# Computed redesign of a two-helix face against an L,D-transpeptidase

## The chemical problem

The chosen site on this L,D-transpeptidase asks for two kinds of chemistry at once. One part is greasy and aromatic, built from phenylalanine, tryptophan, proline and tyrosine. Around it lie several aspartates, glycines that offer little beyond their backbone, and one arginine that could repel a positively charged binder. A binder must therefore cover flat, nonpolar surface while answering a good deal of negative charge. Enzymes of this family cross-link peptidoglycan in bacterial cell walls.

Target, from Hyphomicrobiales, possibly one domain of the protein: MKRRAFLLLPLLAVAFKAEAAKFGPWDGDEAPGTVVIITSDHTLHYIDDYGTRISYPIAVGREGAQWTGVTTVTHKRKNPDWRPTPNMRAKDPSLPSIVKAGPHNPLGTRAIYLAEGYLRIHGTNSPRSIGKDASSGCYRMYNDDVEELFEMVSPGAEVIVLP

Starting binder, a 65-residue minibinder: MSRRRELRQAVRALWEAYLERNGDSERSRKMAYIMSRYLHYLYEAARGSRSVAELAAEVARRYLP

The predicted pose of the binder on its target:
């Protein structure tokens, strides 16, 4: 859609929120294995090789909950249990200590944990939120997408988050 | 120019040529991606014995005959 829309209408500002093409070249200097998140585009780029990227639409944090910086992947979990963060529990003491893996789990089918705070790249039980400023700070992906990314990204990989 | 820069420029050039010839579709982008992976494979296998330009030319002969 986005390439077909390039010459159709100057009014395709709404199409600015359309998903990027999944495969493409990458002009940045990032090394293979790096994840680049562009918050304003609601897009996660995995740098597969020098000059090559794979891109996925994501949900990002709401205004005021968006972080910019450089961090790393610490670890990954298939079919994760969800443990609310200390901040979430402080704001809602009724939250359970754990939500088991399954269709109601907000992390979906995969979680990729980042060193910065409690940030994660993960699946979702709320796929309609993809492409929106919808989370409390983490990066949501369609479950099929994060399953693909999970197989490529390694602990220690650099994650660069840009506005 | 650094090898990183050479690879990026080669990938960009091959992508542009591939899409120009085959149109810009999800299928053609997947093929261009595979083409880019082949360039990187050849680059790693050569262990510095062949230039990026030489390898890119080989890739172009295969994918852009």
């Amino acid at each position: 859609m986005k390439r077909r829309a390039f010459l159709l209408l100057p009014l395709l500002a709404v199409a600015f929120k359309a998903e990027a093409a999944k495969f493409g070249p990458w002009d940045g200097d990032e090394a293979p294995g790096t994840v680049v998140i562009i918050t304003s585009d609601h897009t996660l780029h995995y740098i597969d090789d020098y000059g090559t990227r794979i891109s996925y639409p994501i949900a990002v944090g709401r205004e005021g909950a968006q972080w910019t910086g450089v961090t790393t992947v610490t670890h990954k979990r298939k079919n994760p249990d969800w443990r609310p963060t200390p901040n979430m529990r402080a704001k809602d003491p009724s939250l359970p200590s754990i939500v088991k893996a399954g269709p109601h789990n907000p992390l979906g089918t995969r979680a990729i944990y980042l060193a910065e705070g409690y940030l994660r790249i993960h699946g979702t039980n709320s796929p309609r939120s993809i492409g929106k400023d919808a989370s409390s700070g983490c990066y949501r992906m369609y479950n099929d997408d994060v399953e693909e990314l999970f197989e490529m990204v390694s602990p220690g990989a650099e994650v660069i988050v840009l506005p | 120019m650094s090898r990183r820069r050479e690879l990026r420029q080669a990938v960009r050039a091959l992508w542009e040529a591939y899409l120009e010839r085959n149109g810009d579709s999800e299928r053609s982008r997947k093929m261009a991606y595979i083409m880019s992976r082949y360039l990187h494979y050849l680059y790693e296998a050569a262990r510095g014995s062949r230039s990026v330009a030489e390898l890119a030319a080989e890739v172009a002969r295969r994918y852009l005959p």

The target's site combines strand residues Phe23 to Pro25 and Thr52 to Ile54 with loop residues that include Trp26, Asp27, Asp29, Pro32, Asp48, Asp49 and Tyr50. The binder met it with its first two helices. Every structure and every verdict on binding below was computed; nothing was tested at the bench.

All swaps are in the binder. Each mutant was compared with the incumbent, the best design up to that point.

## Lys30Ala + Ser36Asp

Both positions are in helix 2. Lys30 packed against the target's Phe23, while Ser36 only grazed Thr52. With both swaps in place, the modelled interaction got weaker, and the starting design remained the incumbent. Neither new residue could be placed dependably. One likely factor is that alanine is too short to replace lysine's cover over Phe23, though the pair was not separated.

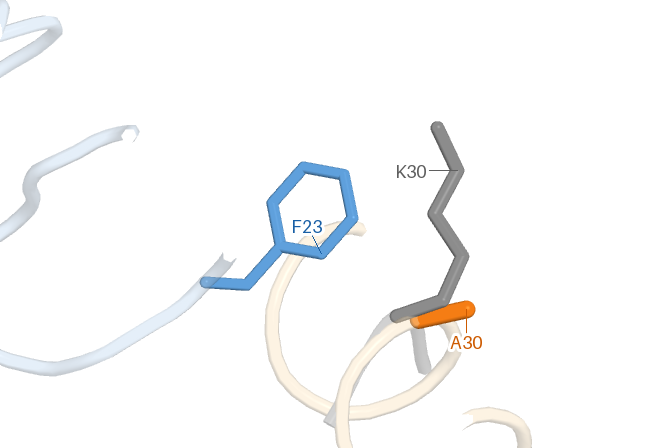
Lys30Ala, with the old side chain in gray, the new one in orange and the target's Phe23 in blue; the mutant is laid onto the earlier design's pose. The close-ups each come from a single predicted structure, whose polar contacts are dashed; the text goes by what most predictions agree on, which may be fewer bonds.

## Arg4Lys + Val11Ile + Tyr33His

In helix 1, Arg4 packed on and hydrogen-bonded to the target's Tyr50, and Val11 packed on Gly51. In helix 2, Tyr33 lay against Phe23, Asp48, Thr52 and Ile54, with a hydrogen bond to Asp48. The triple mutant left the modelled interaction about level, so the incumbent stayed. Lys4 kept both contacts with Tyr50, Ile11 packed on Thr52 instead of Gly51, and His33 kept Phe23, Ile54 and the Asp48 hydrogen bond. The swaps were conservative in character, which probably explains the small net effect.

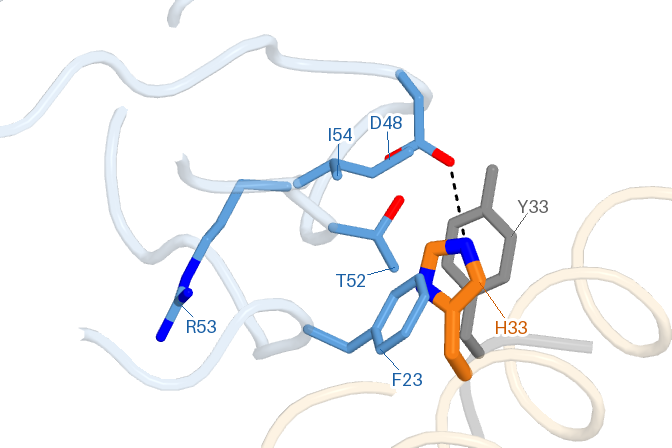
Tyr33His beside the target's Phe23, Asp48, Thr52, Arg53 and Ile54.

## Arg12Met + Leu19Ala + Arg29Ile

Arg12, in helix 1, packed on the target's Pro25 and formed a salt bridge with Asp27. Leu19, in the same helix, had no steady contact with the target. Arg29, in helix 2, packed on Ala21 and hydrogen-bonded to the backbone of Phe23, despite lying near the like-charged Arg53. The modelled interaction became weaker, and the incumbent was kept. No dependable placement emerged for the new side chains. Methionine and isoleucine cannot supply the charge or hydrogen bonding of the two arginines, a plausible cause that this combined mutant cannot assign to either position.

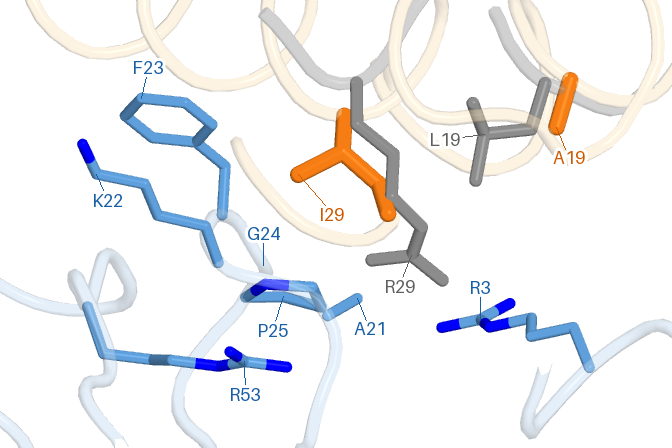
Arg29Ile and Leu19Ala near the target's Arg3, Ala21, Lys22, Phe23, Gly24, Pro25 and Arg53, with the mutant laid onto the earlier design's pose.

## Arg12Glu + Tyr33Phe

Here Arg12 and its salt bridge to the target's Asp27 were altered again, together with Tyr33, which packed on Phe23, Asp48, Thr52 and Ile54 and hydrogen-bonded to Asp48. The result was a weaker modelled interaction, and the incumbent held its place. Neither replacement had a reliable modelled position. Glutamate would put negative charge near Asp27, a likely source of repulsion, but the loss of tyrosine's hydroxyl was not tested separately.

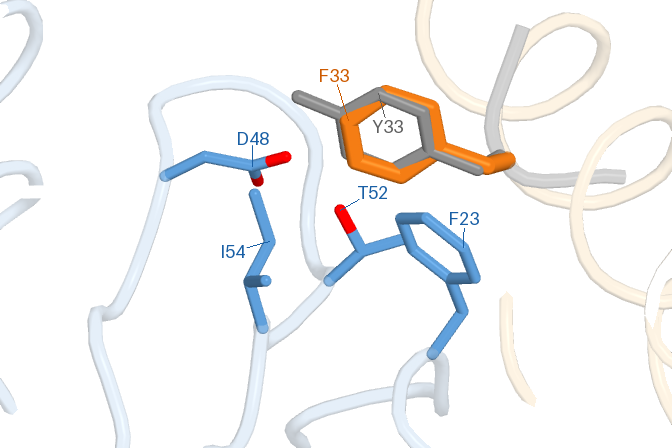
Tyr33Phe beside the target's Phe23, Asp48, Thr52 and Ile54.

## His40Ala

His40, in helix 2, packed on the target's Asp49. Cutting it back to alanine left the modelled interaction practically unchanged, and the incumbent was retained. Ala40 itself had no trustworthy placement, so the contacts do not explain the result. At most, the histidine was probably contributing little in this version of the binder.

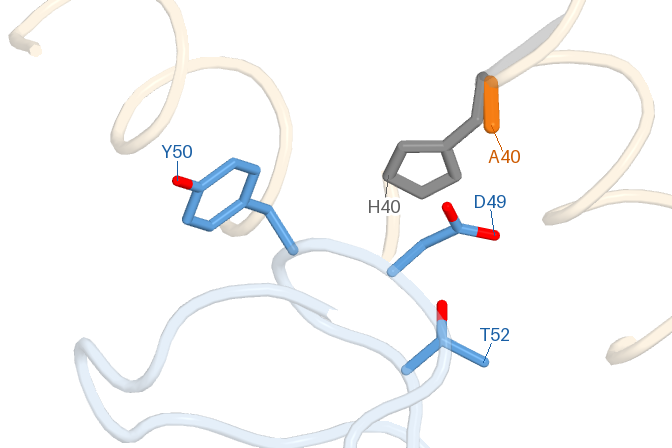
His40Ala near the target's Asp49, Tyr50 and Thr52, with the mutant laid onto the earlier design's pose.

## Arg8Asp + Trp15Arg

Both residues are in helix 1. Arg8 made a salt bridge with the target's Asp29, hydrogen-bonded to the backbone of Asp27 and Gly28, and packed on Gly28, Asp29, Tyr50 and Gly51. Trp15 covered Phe23, Gly24 and Pro25. After the double swap the modelled interaction weakened, so the incumbent went forward unchanged. The new side chains were not placed with confidence. The mutant put a negative charge among aspartates and removed a large aromatic from a nonpolar patch; either change could plausibly have hurt.

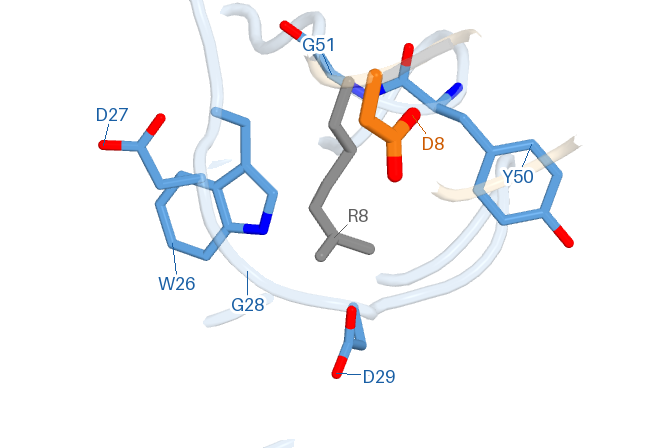
Arg8Asp near the target's Trp26, Asp27, Gly28, Asp29, Tyr50 and Gly51, with the mutant laid onto the earlier design's pose.

## Arg4Tyr

Arg4 still packed on and hydrogen-bonded to the target's Tyr50. Replacing it with tyrosine made the modelled interaction much stronger, and this mutant became the incumbent. Tyr4 packed on Ala31 and Pro32 instead. Nearby, the binder's Arg8 gained packing on Trp26 and a hydrogen bond to the backbone of Glu30, but lost its salt bridge with Asp29 and its packing on Asp29 and Gly51; Arg12 gained packing on Asp27. An aromatic ring suits a nonpolar surface such as Pro32, which may account for much of the gain.

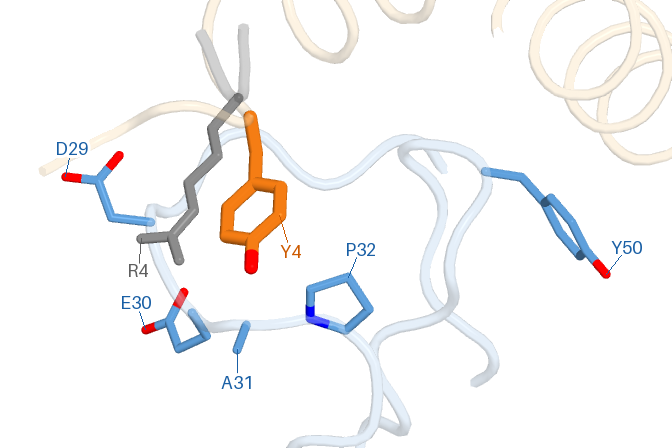
Arg4Tyr with the target's Asp29, Glu30, Ala31, Pro32 and Tyr50.

## Leu7Arg

Leu7, in helix 1, made only marginal contact with the target's Asp49 in the new incumbent. The arginine mutant had a far weaker modelled interaction and was not carried forward. Arg7 had no dependable position. Contacts alone do not account for so large a drop, but an opposite charge near Asp49 was evidently not enough to make arginine acceptable here.

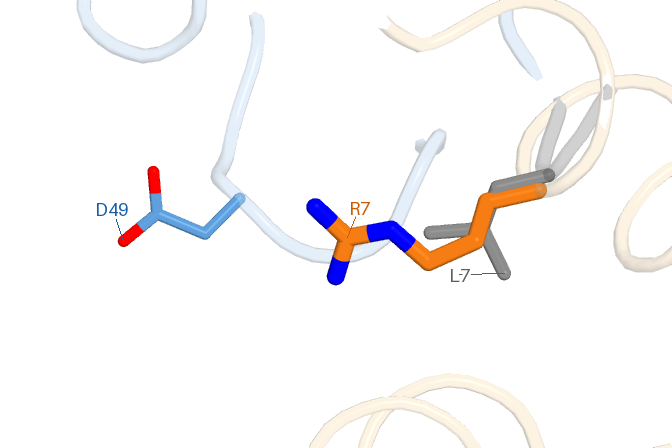
Leu7Arg beside the target's Asp49.

## Leu7Met + Arg12Tyr

Leu7 again started from its slight contact with Asp49, while Arg12 packed on the target's Pro25 and Asp27 and held a salt bridge with Asp27. This mutant's modelled interaction was much weaker, leaving the incumbent in place. Neither new residue was placed reliably. Tyrosine lacks the positive charge needed to pair with Asp27, a likely contributor, although the methionine may also have played a part.

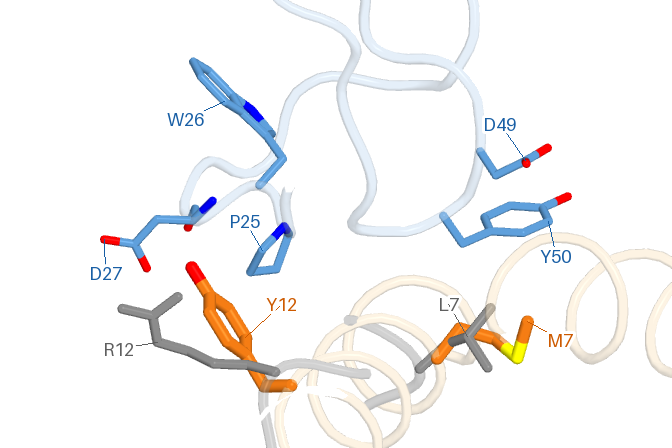
Arg12Tyr and Leu7Met near the target's Pro25, Trp26, Asp27, Asp49 and Tyr50.

## Arg29Pro + Ser36Asn

Arg29 packed on the target's Ala21 and hydrogen-bonded to the backbone of Phe23, with Arg53 close by. Ser36 now packed on Tyr50. The two helix 2 swaps produced a far weaker modelled interaction, and the incumbent stayed. No confident placement was found for either residue. Proline removes arginine's charge and is generally a poor fit inside a helix, so it is the likelier culprit, but asparagine was never tried alone.

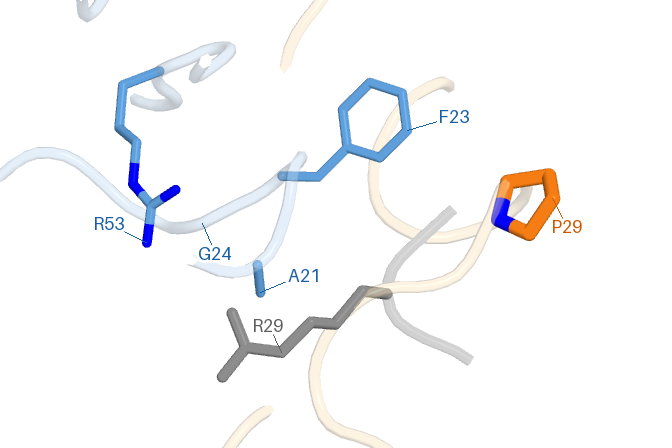
Arg29Pro near the target's Ala21, Phe23, Gly24 and Arg53, with the mutant laid onto the earlier design's pose.

## Val11Ile + Tyr33His

These two swaps had appeared earlier alongside Arg4Lys; this time they were made in the Tyr4 background. Val11 packed on the target's Gly51, and Tyr33 on Phe23, Tyr50 and Thr52. The modelled interaction became far weaker, and the incumbent was kept. Ile11 and His33 both lacked a dependable placement. Losing tyrosine's larger aromatic surface may have mattered more in this setting, but the contacts cannot show which swap was responsible.

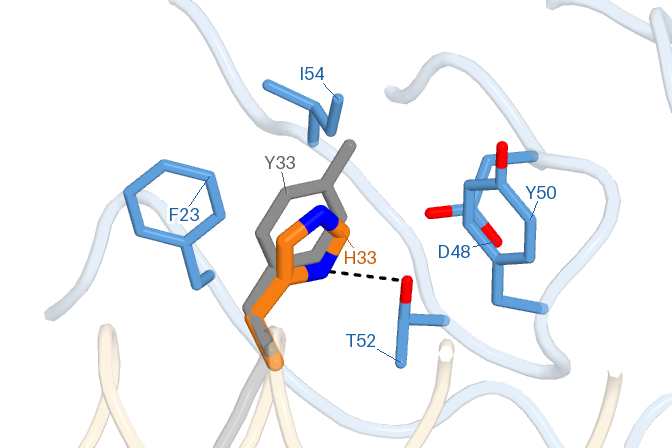
Tyr33His beside the target's Phe23, Asp48, Tyr50, Thr52 and Ile54.

## His40Tyr + Glu44Gln

His40 now packed on the target's Asp49 and Tyr50 and hydrogen-bonded to the backbone of Asp49. Glu44, also in helix 2, had no steady contact. The double mutant's modelled interaction was stronger, and it became the incumbent. Tyr40 kept the packing on both residues but not the hydrogen bond, while Gln44 still touched nothing consistently. Tyrosine's larger ring may suit Tyr50 better, though a contribution from the loss of Glu44's negative charge cannot be excluded.

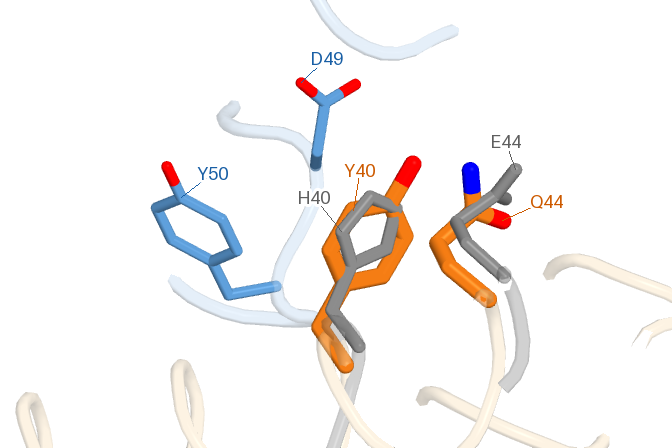
His40Tyr and Glu44Gln near the target's Asp49 and Tyr50.

## Val11Pro

Val11 packed on the target's Gly51. Changing it to proline made the modelled interaction far weaker, and the incumbent was unchanged. Pro11 could not be placed with confidence. Since proline is similar in size to valine and also nonpolar, its poor compatibility with the middle of a helix is the more likely problem.

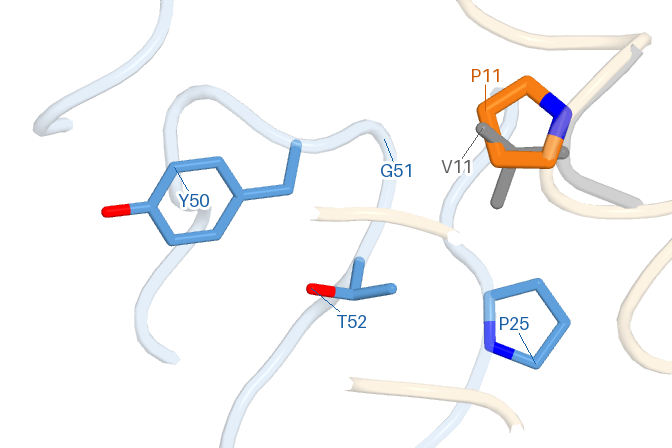
Val11Pro near the target's Pro25, Tyr50, Gly51 and Thr52, with the mutant laid onto the earlier design's pose.

## Leu7Phe

Leu7 still did little more than brush the target's Asp49. The phenylalanine mutant had a stronger modelled interaction and became the incumbent. Phe7 packed on Tyr50. The binder's Tyr4 also gained a hydrogen bond to the backbone of Asp49, while giving up its packing on Ala31. The added aromatic surface against Tyr50 is a reasonable explanation.

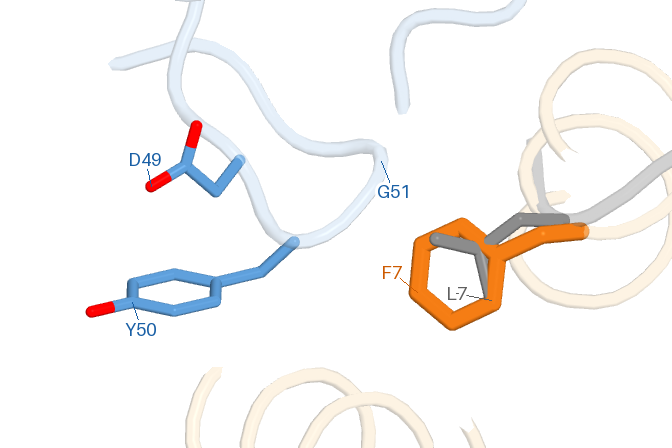
Leu7Phe with the target's Asp49, Tyr50 and Gly51.

## Val11Ile + Arg12Met + Lys30Arg

Val11 packed on the target's Gly51, Arg12 on Pro25 and Asp27 with a salt bridge to Asp27, and Lys30 on Phe23. Together the swaps weakened the modelled interaction, and the incumbent remained. Ile11, Met12 and Arg30 kept the packing of the residues they replaced, but Met12 had no salt bridge, and the binder's Arg8 lost its packing on Trp26 and Asp27. The missing charge pair at Asp27 is the clearest likely cost, without ruling out the other two swaps.

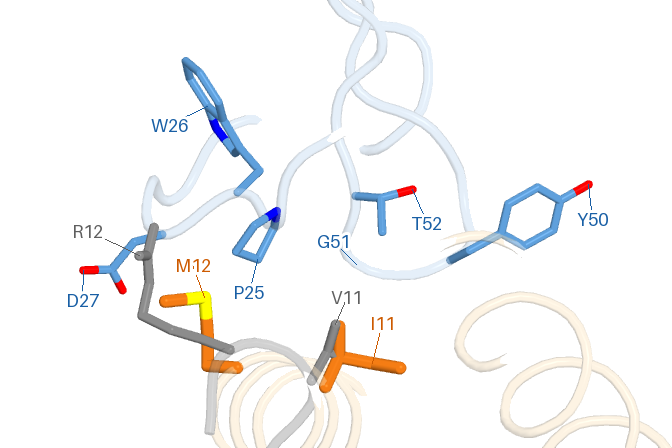
Arg12Met and Val11Ile near the target's Pro25, Trp26, Asp27, Tyr50, Gly51 and Thr52.

## Arg8Lys + Glu26Gln + Met31Glu

Arg8 packed on the target's Trp26 and Asp27 and hydrogen-bonded to the backbone of Gly28 and Glu30. Glu26 and Met31, both in helix 2, had no steady contact. The modelled interaction got stronger, and the triple mutant became the incumbent. Lys8 kept the hydrogen bond to the backbone of Gly28 and packed on Gly51; Gln26 and Glu31 still made no steady contact. Elsewhere, the binder's Tyr33 gained packing on Ile54. Lysine preserved the positive charge among aspartates, but the contacts do not reveal which swap brought the gain.

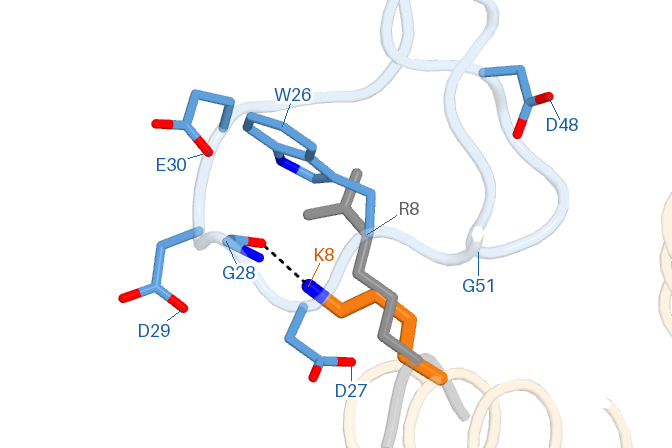
Arg8Lys near the target's Trp26, Asp27, Gly28, Asp29, Glu30, Asp48 and Gly51.

## Phe7Glu + Tyr33Asp + Tyr40Arg

Three aromatics were replaced together. Phe7 packed on the target's Tyr50; Tyr33 on Phe23, Tyr50, Thr52 and Ile54; and Tyr40 on Asp49 and Tyr50. The modelled interaction became far weaker, and the incumbent was retained. The binder also shifted on the target. Glu7 still packed on Tyr50, Asp33 moved to Ala21, Lys22 and Phe23 with hydrogen bonds to the backbone of the latter two, and Arg40 packed on Phe23 and Thr52 and formed a salt bridge with Asp48. The binder's Arg5 lost its salt bridge with Asp29, and Val11 its packing on Gly51. New polar contacts probably could not repay the loss of so much aromatic surface.

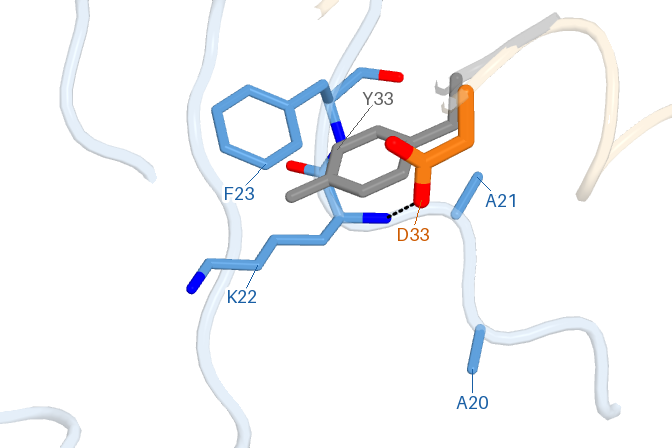
Tyr33Asp near the target's Ala20, Ala21, Lys22 and Phe23, with the old binder laid onto the new pose.

## Lys30Trp

Lys30 packed on the target's Phe23. Tryptophan in its place left the modelled interaction about as strong as before, so the incumbent was not replaced. Trp30 packed on Phe23 too. The extra aromatic surface apparently gave no net benefit, perhaps because lysine already covered this spot adequately.

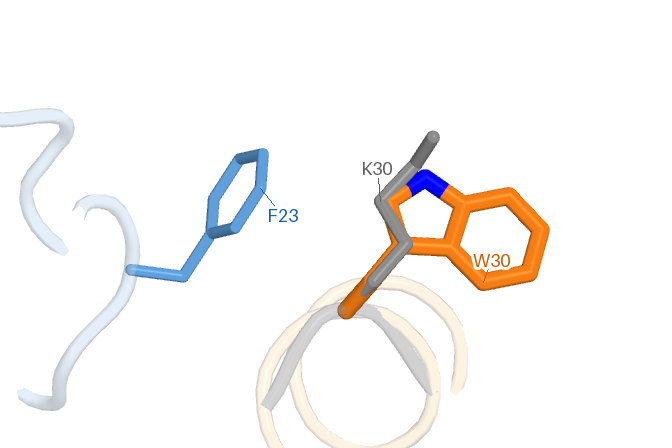
Lys30Trp beside the target's Phe23.

## The best design

The overall best was the mutant that introduced Arg8Lys + Glu26Gln + Met31Glu, which also carried Arg4Tyr, Leu7Phe, His40Tyr and Glu44Gln. Its modelled interaction was far stronger than that of the starting design.

Final binder: MSRYREFKQAVRALWEAYLERNGDSQRSRKEAYIMSRYLYYLYQAARGSRSVAELAAEVARRYLP

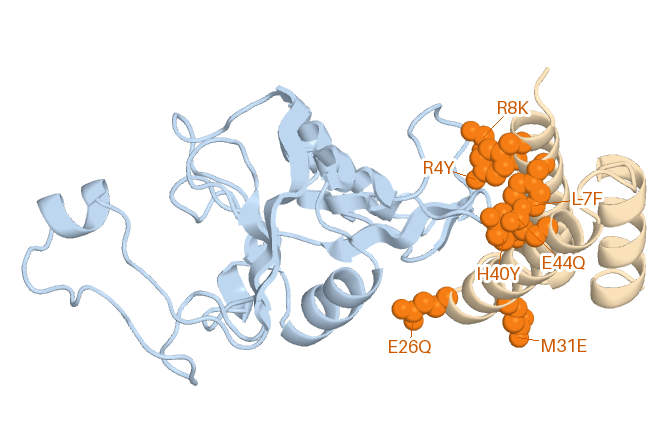
The whole final complex, with the target in pale blue, the binder in pale orange and the side chains that differ from the start shown as orange spheres.

## What this target wants from a binder

The predictions favored aromatic side chains along the Pro32, Asp49 and Tyr50 region. Support was clearest for tyrosine at binder position 4 and phenylalanine at position 7, because each was swapped alone. Tyrosine at 40 fits the same pattern, but arrived with Glu44Gln. Trp15 and Tyr33 covered the patch around Phe23; replacing either never helped, although these swaps always came with others.

Positive charge was favored where the binder faces the target's aspartates. Arg12, paired with Asp27, was the most consistent case: methionine, glutamate and tyrosine all accompanied weaker predictions, always in combination. At position 8, lysine was compatible with a gain, whereas aspartate appeared in a losing pair. Arg29 also seemed worth keeping for its contacts with Ala21 and Phe23.

Position 11 wanted a modest nonpolar residue that suits a helix; proline alone was strongly disfavored, and isoleucine never brought a gain. Position 30 was more tolerant, with lysine and tryptophan about equal. The predictions advise against proline within these helices, against negative charge facing the aspartates, and against trading the aromatic contacts for charged ones, even where a new salt bridge looks possible.